# A Nanobody Against a Flavobacteriaceae STAS/SEC14 Domain-Containing Protein

A glutamine, polar among the alanines and leucines of a helix, marked the site on the target, a STAS/SEC14 domain-containing protein from Flavobacteriaceae. The binder was a 120-residue nanobody. All structures and binding outcomes here were computed predictions, and none was measured.

Target sequence: MTNRSTSHYNLIFFDSFVIAEAHENSVVTPEVVNENLKLVFDHFNGKEFTLISHRKYNYSLDLNVYTLKLIKKLRGIAIVSTDSGMKEKAALEQLAFHGSFAFFENLEDAKRWAGSMVTSKA

Starting nanobody: QVQLVETGGGLVQAGGSLRLSCAASGNLGNILAYGWFRQAPGKQRELVAAIFDSGKKYYADSVKGRFTISRDNTKGSVYLQMNSLKPEDTAVYYCAATKLQYGGEFRSYWGRGTQVTVSS

Co-folded model of the target and the binder:
């Protein structure tokens, strides 16, 4: 488990998934997402992984992030929030994403889901 | 498990109106949202409008005030009323639905699309 903090995210790396938490009051644009995905892909060095987006704060997402080349390489995405409005937003985001997409109300369920995904083959 | 069929597309002059219908069939329980998306040639598919299980609605800024999404739960139908149409609205329109499965994963379903052409 490795922790990193960028100007926009806290990133917590596990063997096959990463937890991303945007900082409070961050403006999350496609450019910000792309820069952080490059760092995440470098960390996993070609191995498949799953992204958990832990949305602790008010979060606005431009759906154009799902057209990014790097986001299309993700095996899956899980959204973690206790806010029912965020569940609705996640449902729309899922329609823009072509991989596995999940929603959980707690982080432990998301970690369990991410850990059960098929990992990279040697 | 969910089948979606769009109807109501066609050719219309600018300023005119069309009503798109999406007939949903199969296991319609647990649908969180229905949405209308559109894709013009050479462009990426974009969200136009959505209606959630809660009854809440969403509209893209480009169609707000001109388009109205609605649903008839007894028929399993979703509608998009499109008024004051512009040539820029020309696209293939797709109906979509999303469920949240037990175990946390979403499942999405898409129709084949219906062509809307707005002549100037």
């Amino acid at each position: 488990m490795t922790n990193r903090s960028t100007s926009h995210y806290n990133l917590i790396f596990f063997d096959s998934f990463v937890i991303a938490e945007a900082h409070e009051n961050s403006v999350v644009t496609p450019e910000v997402v792309n820069e952080n995905l490059k760092l995440v892909f470098d960390h996993f060095n070609g191995k498949e992984f799953t992204l958990i987006s832990h949305r602790k704060y008010n979060y606005s997402l431009d759906l154009n992030v799902y057209t990014l080349k790097l986001i299309k390489k993700l095996r899956g995405i899980a959204i973690v929030s206790t806010d029912s409005g965020m569940k609705e937003k996640a449902a729309l985001e899922q329609l823009a994403f072509h991989g596995s997409f999940a929603f959980f109300e707690n982080l432990e369920d998301a970690k369990r889901w991410a850990g059960s995904m098929v990992t990279s083959k040697a | 498990q969910v089948q979606l069929v769009e109807t109501g597309g066609g050719l219309v002059q600018a300023g005119g109106s069309l009503r798109l219908s999406c007939a949903a069939s199969g296991n319609l329980g647990n649908i969180l949202a229905y949405g209308w998306f559109r894709q013009a040639p050479g462009k990426q598919r974009e969200l136009v409008a959505a209606i959630f299980d809660s009854g809440k609605k969403y509209y893209a800024d480009s169609v707000k005030g001109r388009f109205t999404i609605s649903r008839d739960n007894t028929k399993g139908s979703v509608y998009l009323q499109m008024n004051s149409l512009k040539p820029e609205d020309t696209a293939v329109y797709y109906c979509a639905a999303t469920k949240l499965q037990y175990g946390g994963e979403f499942r999405s379903y898409w129709g084949r699309g219906t062509q809307v052409t707005v002549s100037s």

Numbering is sequential along each chain and follows no antibody scheme. Each step was compared with the working design, the best up to that point.

## 1. T98V

Following T98V in CDR3, predicted binding was essentially unaltered. The binder's Thr98 had touched target Ala91 and Leu95 and hydrogen-bonded to Gln94. Valine, similar in shape but lacking the hydroxyl, kept only the Leu95 contact. A salt bridge appeared between binder Lys56 and target Glu88, perhaps offsetting the loss. Threonine was retained.

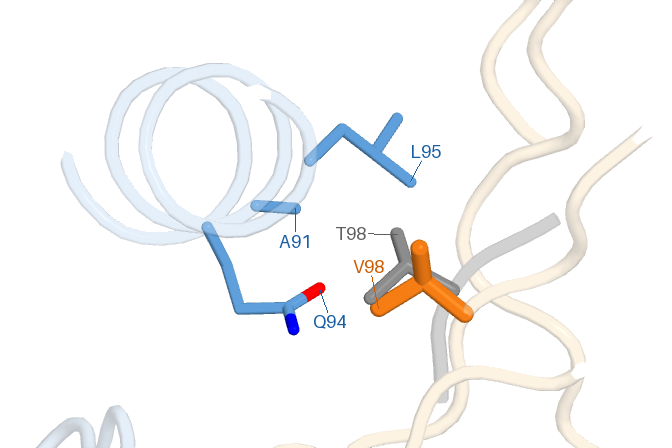
T98V beside target Ala91, Gln94 and Leu95, with the old side chain gray, the new one orange and target residues blue. In every panel, a dashed line is a polar contact in that particular model; the text counts only contacts that most of the models share.

## 2. L100Y and F106M

With L100Y and F106M in CDR3, predicted affinity improved. Tyrosine preserved leucine's contacts with target Lys87 and Phe103 and added a hydrogen bond to the Phe103 backbone. Methionine lay between the target's helix and strand, against Ala90, Gln94, Phe101 and Phe103, giving up Ala91 and Ala102 but keeping the backbone bond to Phe101.

Binder Thr98 also gained a bond to the target's Ala91 backbone. The new bonds or methionine's flexibility may have helped, and both replacements were carried forward.

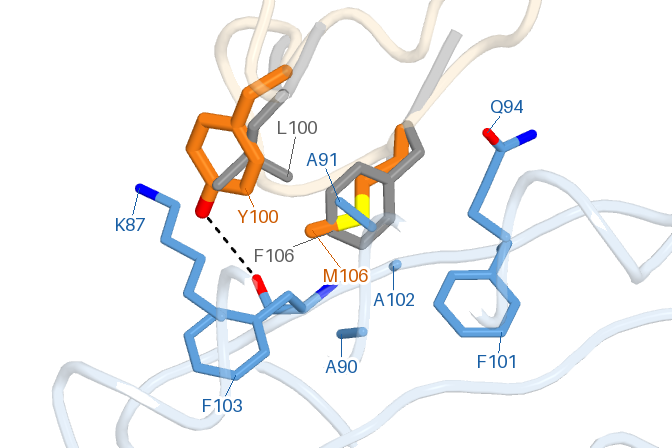
L100Y and F106M with target Lys87, Ala90, Gln94, Phe101 and Phe103.

## 3. G35K and T98K

The G35K and T98K variant was predicted to bind far less tightly than the working design. In CDR1, Lys35 reached the target's Ala91 backbone, where glycine had made no steady contact. Binder Lys98 lost threonine's bond to that backbone and its contact with target Leu95, while binder Ser108 released target Gln94. Two long, charged side chains probably suited this largely nonpolar patch poorly. Neither was kept.

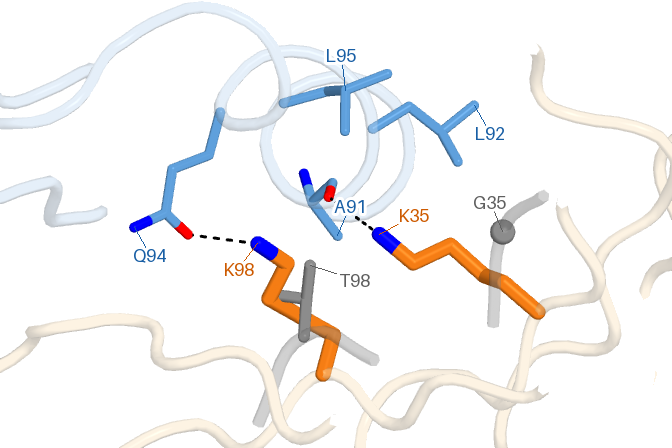
G35K and T98K near target Ala91, Leu92, Gln94 and Leu95.

## 4. A96I and M106G

The A96I and M106G variant was expected to lose much affinity. Isoleucine in CDR3 rested against target Leu95, which alanine had only grazed. Glycine kept the backbone bond to target Phe101 but surrendered all of methionine's packing. The emptied space between helix and strand seemed the likelier cause, although the replacements were not separated. Both were dropped.

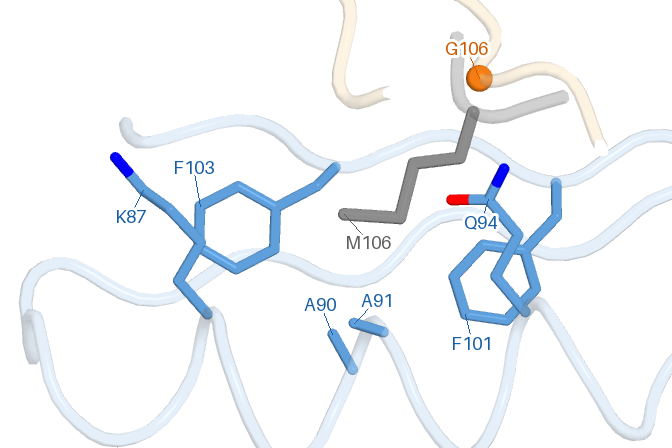
M106G with target Ala90, Gln94, Phe101 and Phe103.

## 5. G104V and E105I

Following G104V and E105I in CDR3, modelled binding was greatly reduced. Valine retained the backbone bond to target Phe103 and newly touched Phe104, while isoleucine stayed against target Trp113 without glutamate's hydrogen bond. Farther away, binder Leu32 left target Lys87, and binder Thr98 lost its bond to target Ala91, suggesting that the nanobody had shifted. The pair was discarded.

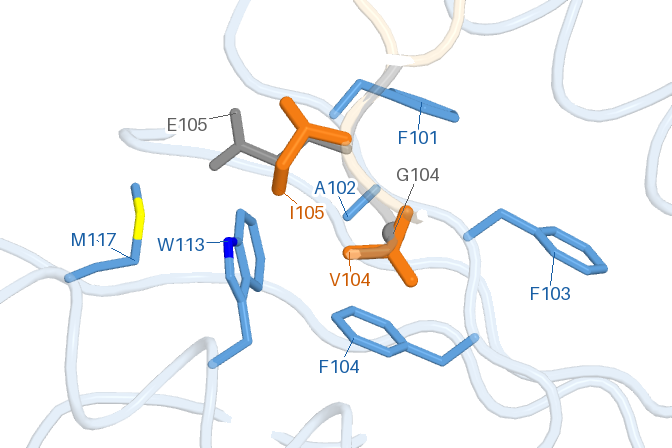
G104V and E105I beside target Phe103, Phe104 and Trp113.

## 6. S108Q

Predicted affinity was compromised by S108Q in CDR3. Serine had hydrogen-bonded to target Gln94. The longer glutamine lay against that residue and bonded to the backbones of target Gln94 and Phe97. These added contacts did not explain the decline, and serine stayed.

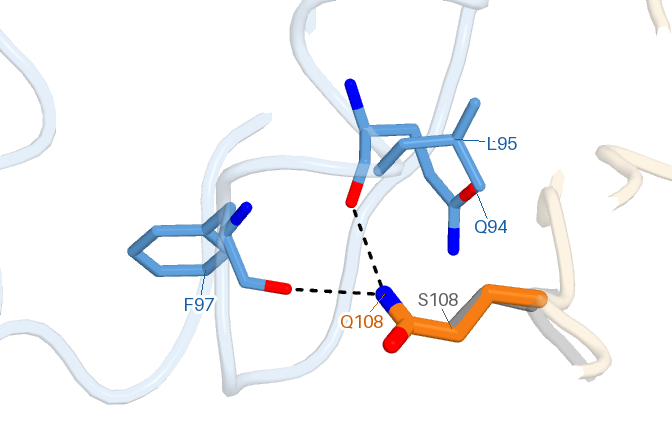
S108Q with target Gln94, Leu95 and Phe97.

## 7. G103S and E105V

The G103S and E105V variant was computed to bind about as tightly as the working design. Serine, like glycine at this CDR3 position, only brushed target Phe104. Valine gave up glutamate's hydrogen bond and close packing with target Trp113, which suggested that these contributed little. Neither replacement was adopted.

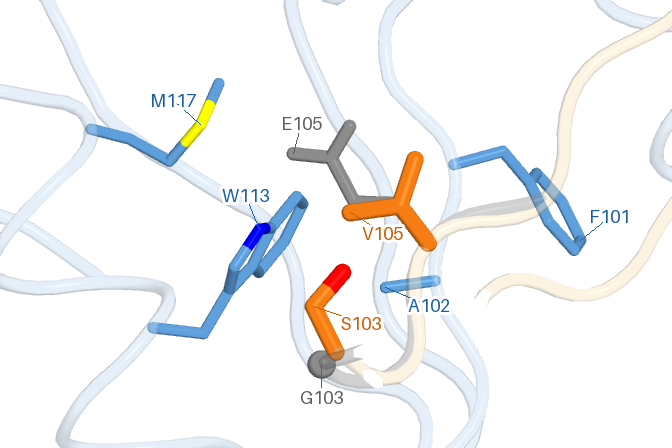
G103S and E105V with target Phe101, Ala102, Trp113 and Met117.

## 8. G104A

The G104A variant was predicted to lose affinity. Alanine kept the backbone bond to target Phe103 and reached Phe104, yet binder Leu32 and Thr98 lost the same helix contacts as in step 5. Even a methyl group apparently disturbed the seating of the loop, through crowding or by restricting backbone angles open to glycine. Glycine remained.

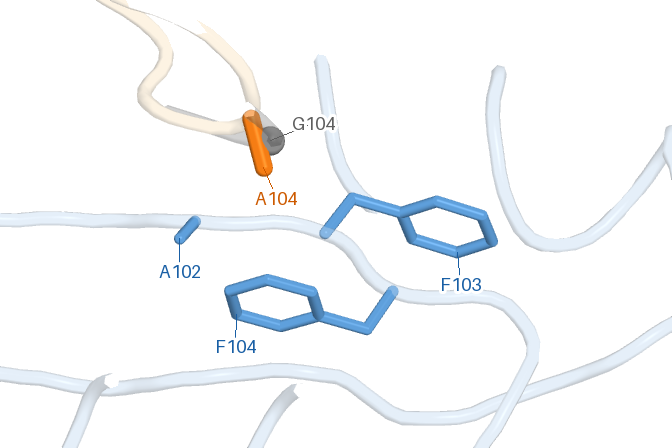
G104A beside target Ala102, Phe103 and Phe104.

## 9. G103S

Following G103S alone, computed binding was about the same. Either residue made only glancing contact with target Phe104, so this binder position seemed to have room that its neighbour, Gly104, lacked. The working design stood.

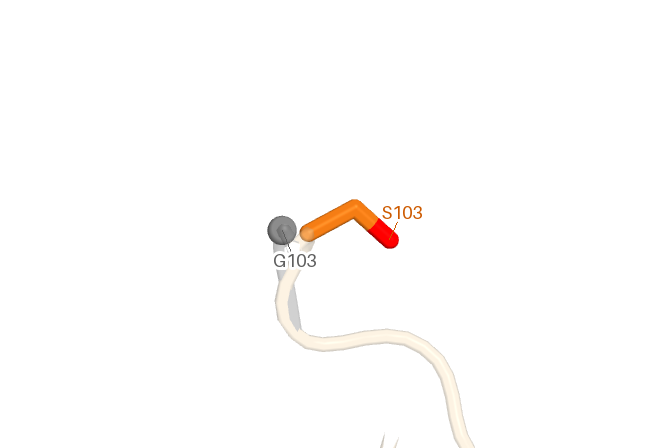
G103S, with no target residue near enough to be drawn.

## 10. A33V

With A33V in CDR1, modelled affinity improved. Alanine had scarcely reached target Ala91, whereas valine settled against both Ala91 and Leu92. Its extra methyl groups probably filled a nonpolar gap over the helix, outweighing a lost contact between binder Tyr58 and target Leu92. Val33 joined the working design.

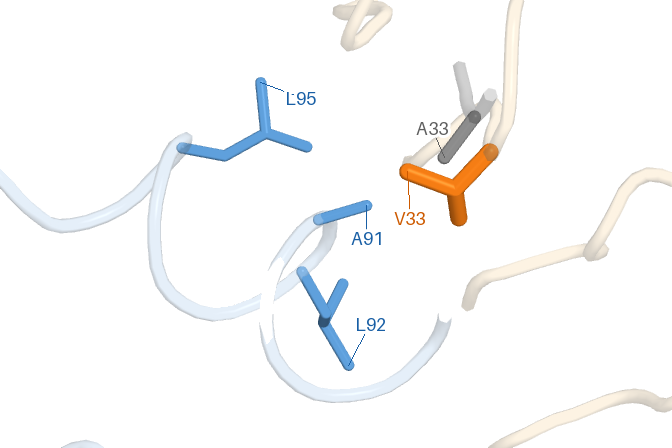
A33V with target Ala91, Leu92 and Leu95.

## 11. T98Y

The T98Y variant was predicted to bind far less tightly than the working design. Threonine had fitted against target Ala91, Gln94 and Leu95, hydrogen-bonding to the first two. The tyrosine variant could not be placed reliably, so its contacts were unknown. A shortage of space would fit the tolerance of valine and the poor result of the lysine pair. Threonine stayed.

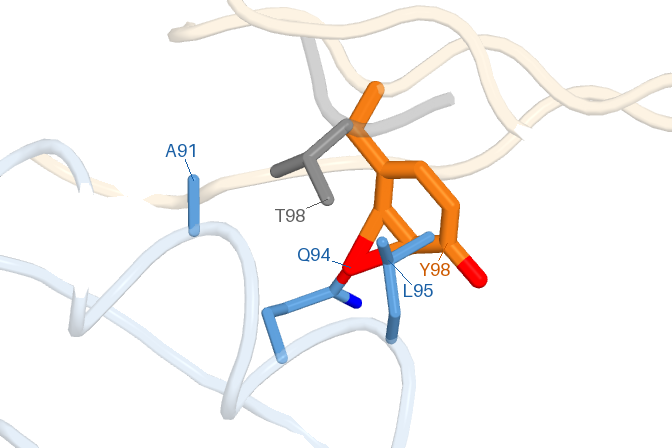
T98Y near target Ala91, Gln94 and Leu95.

## 12. V33A and M106L

The V33A and M106L variant was expected to lose affinity. Returning to alanine undid the helix packing gained in step 10, while leucine lacked methionine's contacts with target Ala91 and Phe103. The reversal alone might have accounted for the decline, leaving leucine's share uncertain. Val33 and Met106 remained in the binder.

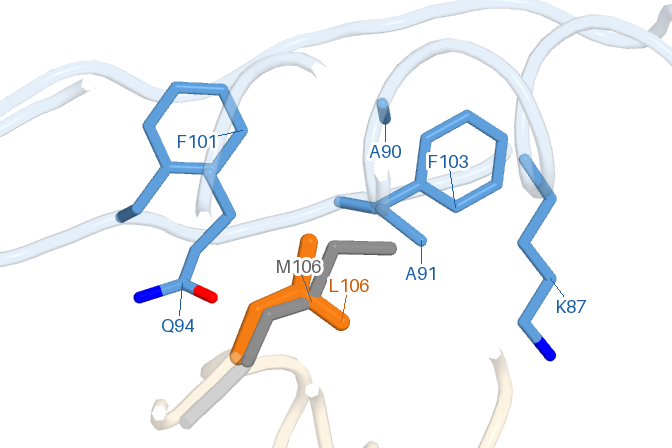
M106L with target Ala90, Ala91, Gln94, Phe101 and Phe103.

## 13. M106L and S108R

Following M106L and S108R, predicted binding fell sharply. Leucine again missed target Ala91 and Phe103. Arginine exchanged serine's bond to target Gln94 for bonds to the backbones of Gln94, Leu95 and Phe97. It also lay against target Leu95, which binder Trp110 no longer touched. Poorer filling by the branched leucine, crowding by arginine, or both may have been responsible. Neither was kept.

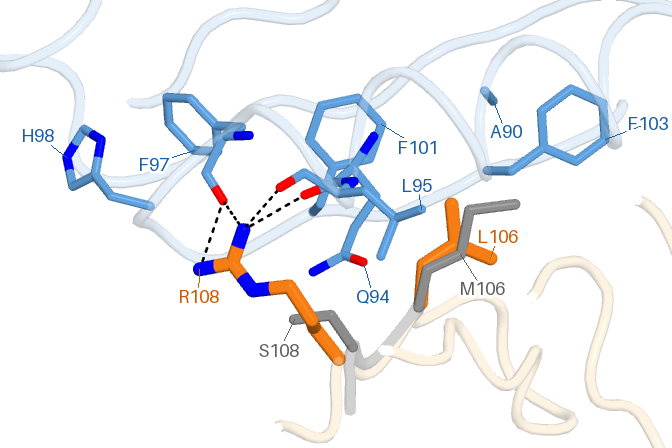
M106L and S108R with target Gln94, Leu95, Phe97, Phe101 and Phe103.

## 14. K56Y

Computed affinity was essentially unaltered by K56Y in CDR2. Lysine's salt bridge to target Glu88 disappeared, and tyrosine found no lasting partner. Binder Ser54 gained a backbone hydrogen bond with that glutamate, so the bridge was perhaps compensated, or worth little. Lysine was retained.

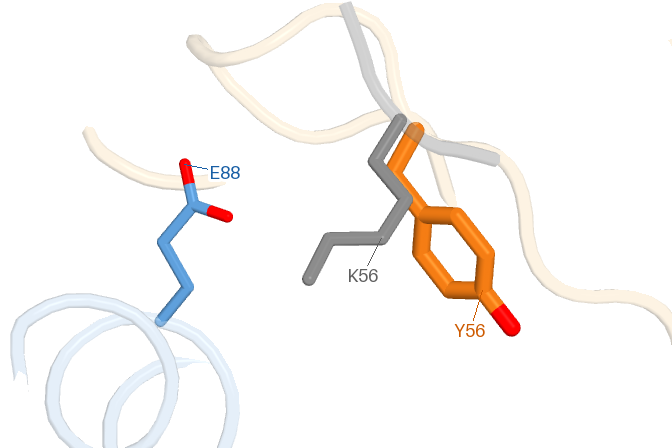
K56Y beside target Glu88.

## 15. E105I

The E105I variant was modelled as binding about as tightly as the working design. Isoleucine maintained contact with target Trp113 but could not reproduce glutamate's hydrogen bond. This tolerance pointed to G104V as the main liability in step 5. Glutamate stayed.

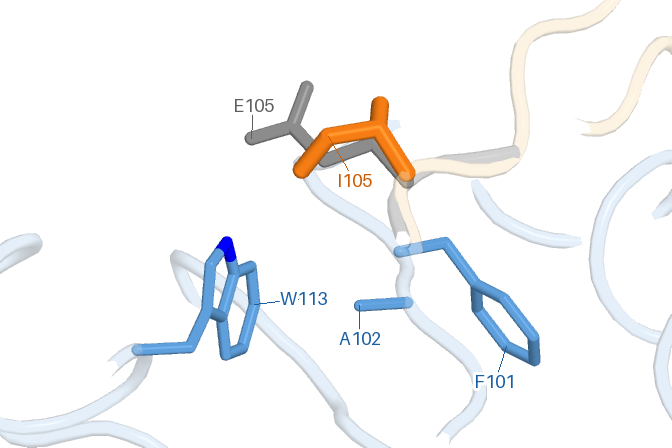
E105I with target Phe101, Ala102 and Trp113.

## 16. M106W

The M106W variant was predicted to suffer a large loss of affinity. Tryptophan kept all of methionine's partners and also reached target Lys87. However, binder Leu32 and Tyr100 both lost that lysine, and Tyr100 lost its bond to the target's Phe103 backbone. The bulky indole seemed to gain its place at its neighbours' expense, and it was rejected.

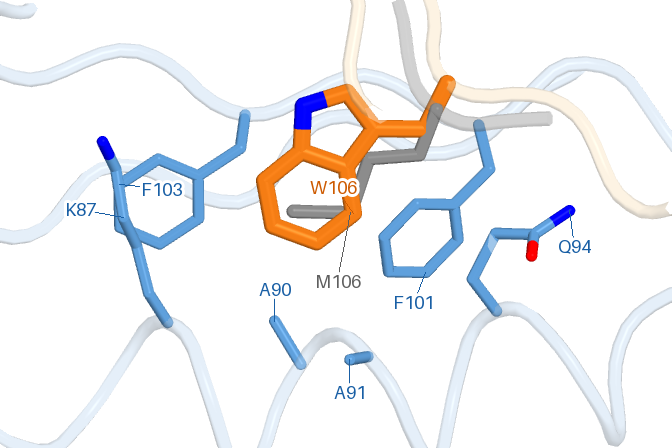
M106W among target Lys87, Ala90, Ala91, Gln94, Phe101 and Phe103.

## 17. E105V

Following E105V alone, predicted binding was little changed. Valine merely skimmed target Phe101, Ala102 and Trp113, so glutamate's closer association with the tryptophan again appeared dispensable. The replacement was not adopted.

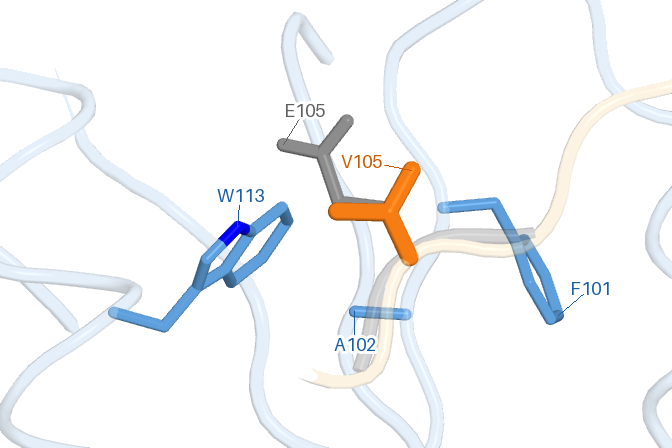
E105V near target Phe101, Ala102 and Trp113.

## The resulting design

The best design overall carried A33V, L100Y and F106M. It was predicted to bind better than the starting nanobody, and its interface was modelled with confidence.

Final nanobody: QVQLVETGGGLVQAGGSLRLSCAASGNLGNILVYGWFRQAPGKQRELVAAIFDSGKKYYADSVKGRFTISRDNTKGSVYLQMNSLKPEDTAVYYCAATKYQYGGEMRSYWGRGTQVTVSS

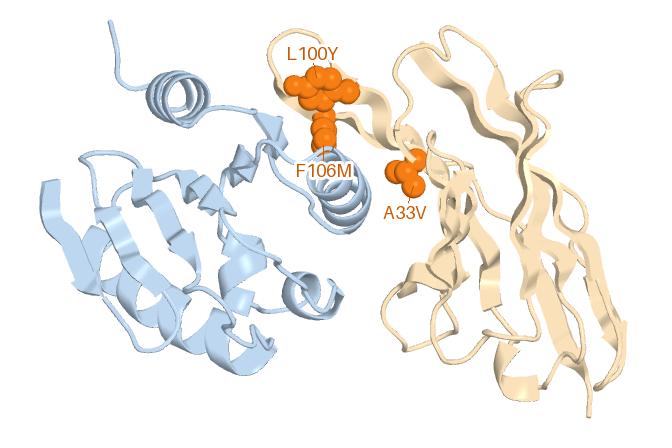
The whole final complex, with the target pale blue, the binder pale orange and the side chains changed from the start as orange spheres.

## What this target wants from a binder

The predictions favored nonpolar cover for the target's Ala91, Leu92 and Leu95, supplied by binder residues including Leu32, Val33, Phe37, Leu47 and Phe52. Valine at position 33 was the only gain traced to a single replacement. Near target Gln94, compact binder residues fared best: threonine or valine at 98, and serine at 108.

Along the target's strand, the favored binder made backbone hydrogen bonds through Gly104 and Met106. Methionine filled the space beside the helix and Tyr100 bonded to the strand, although their benefit was seen only as a pair. Binder positions 56, 103 and 105 tolerated the replacements tried.

The predictions argued against a side chain at binder position 104, long or bulky residues at 98 and 108, and tryptophan or, less certainly, glycine at 106. They favored side chains that fitted the available space while preserving the surrounding interface.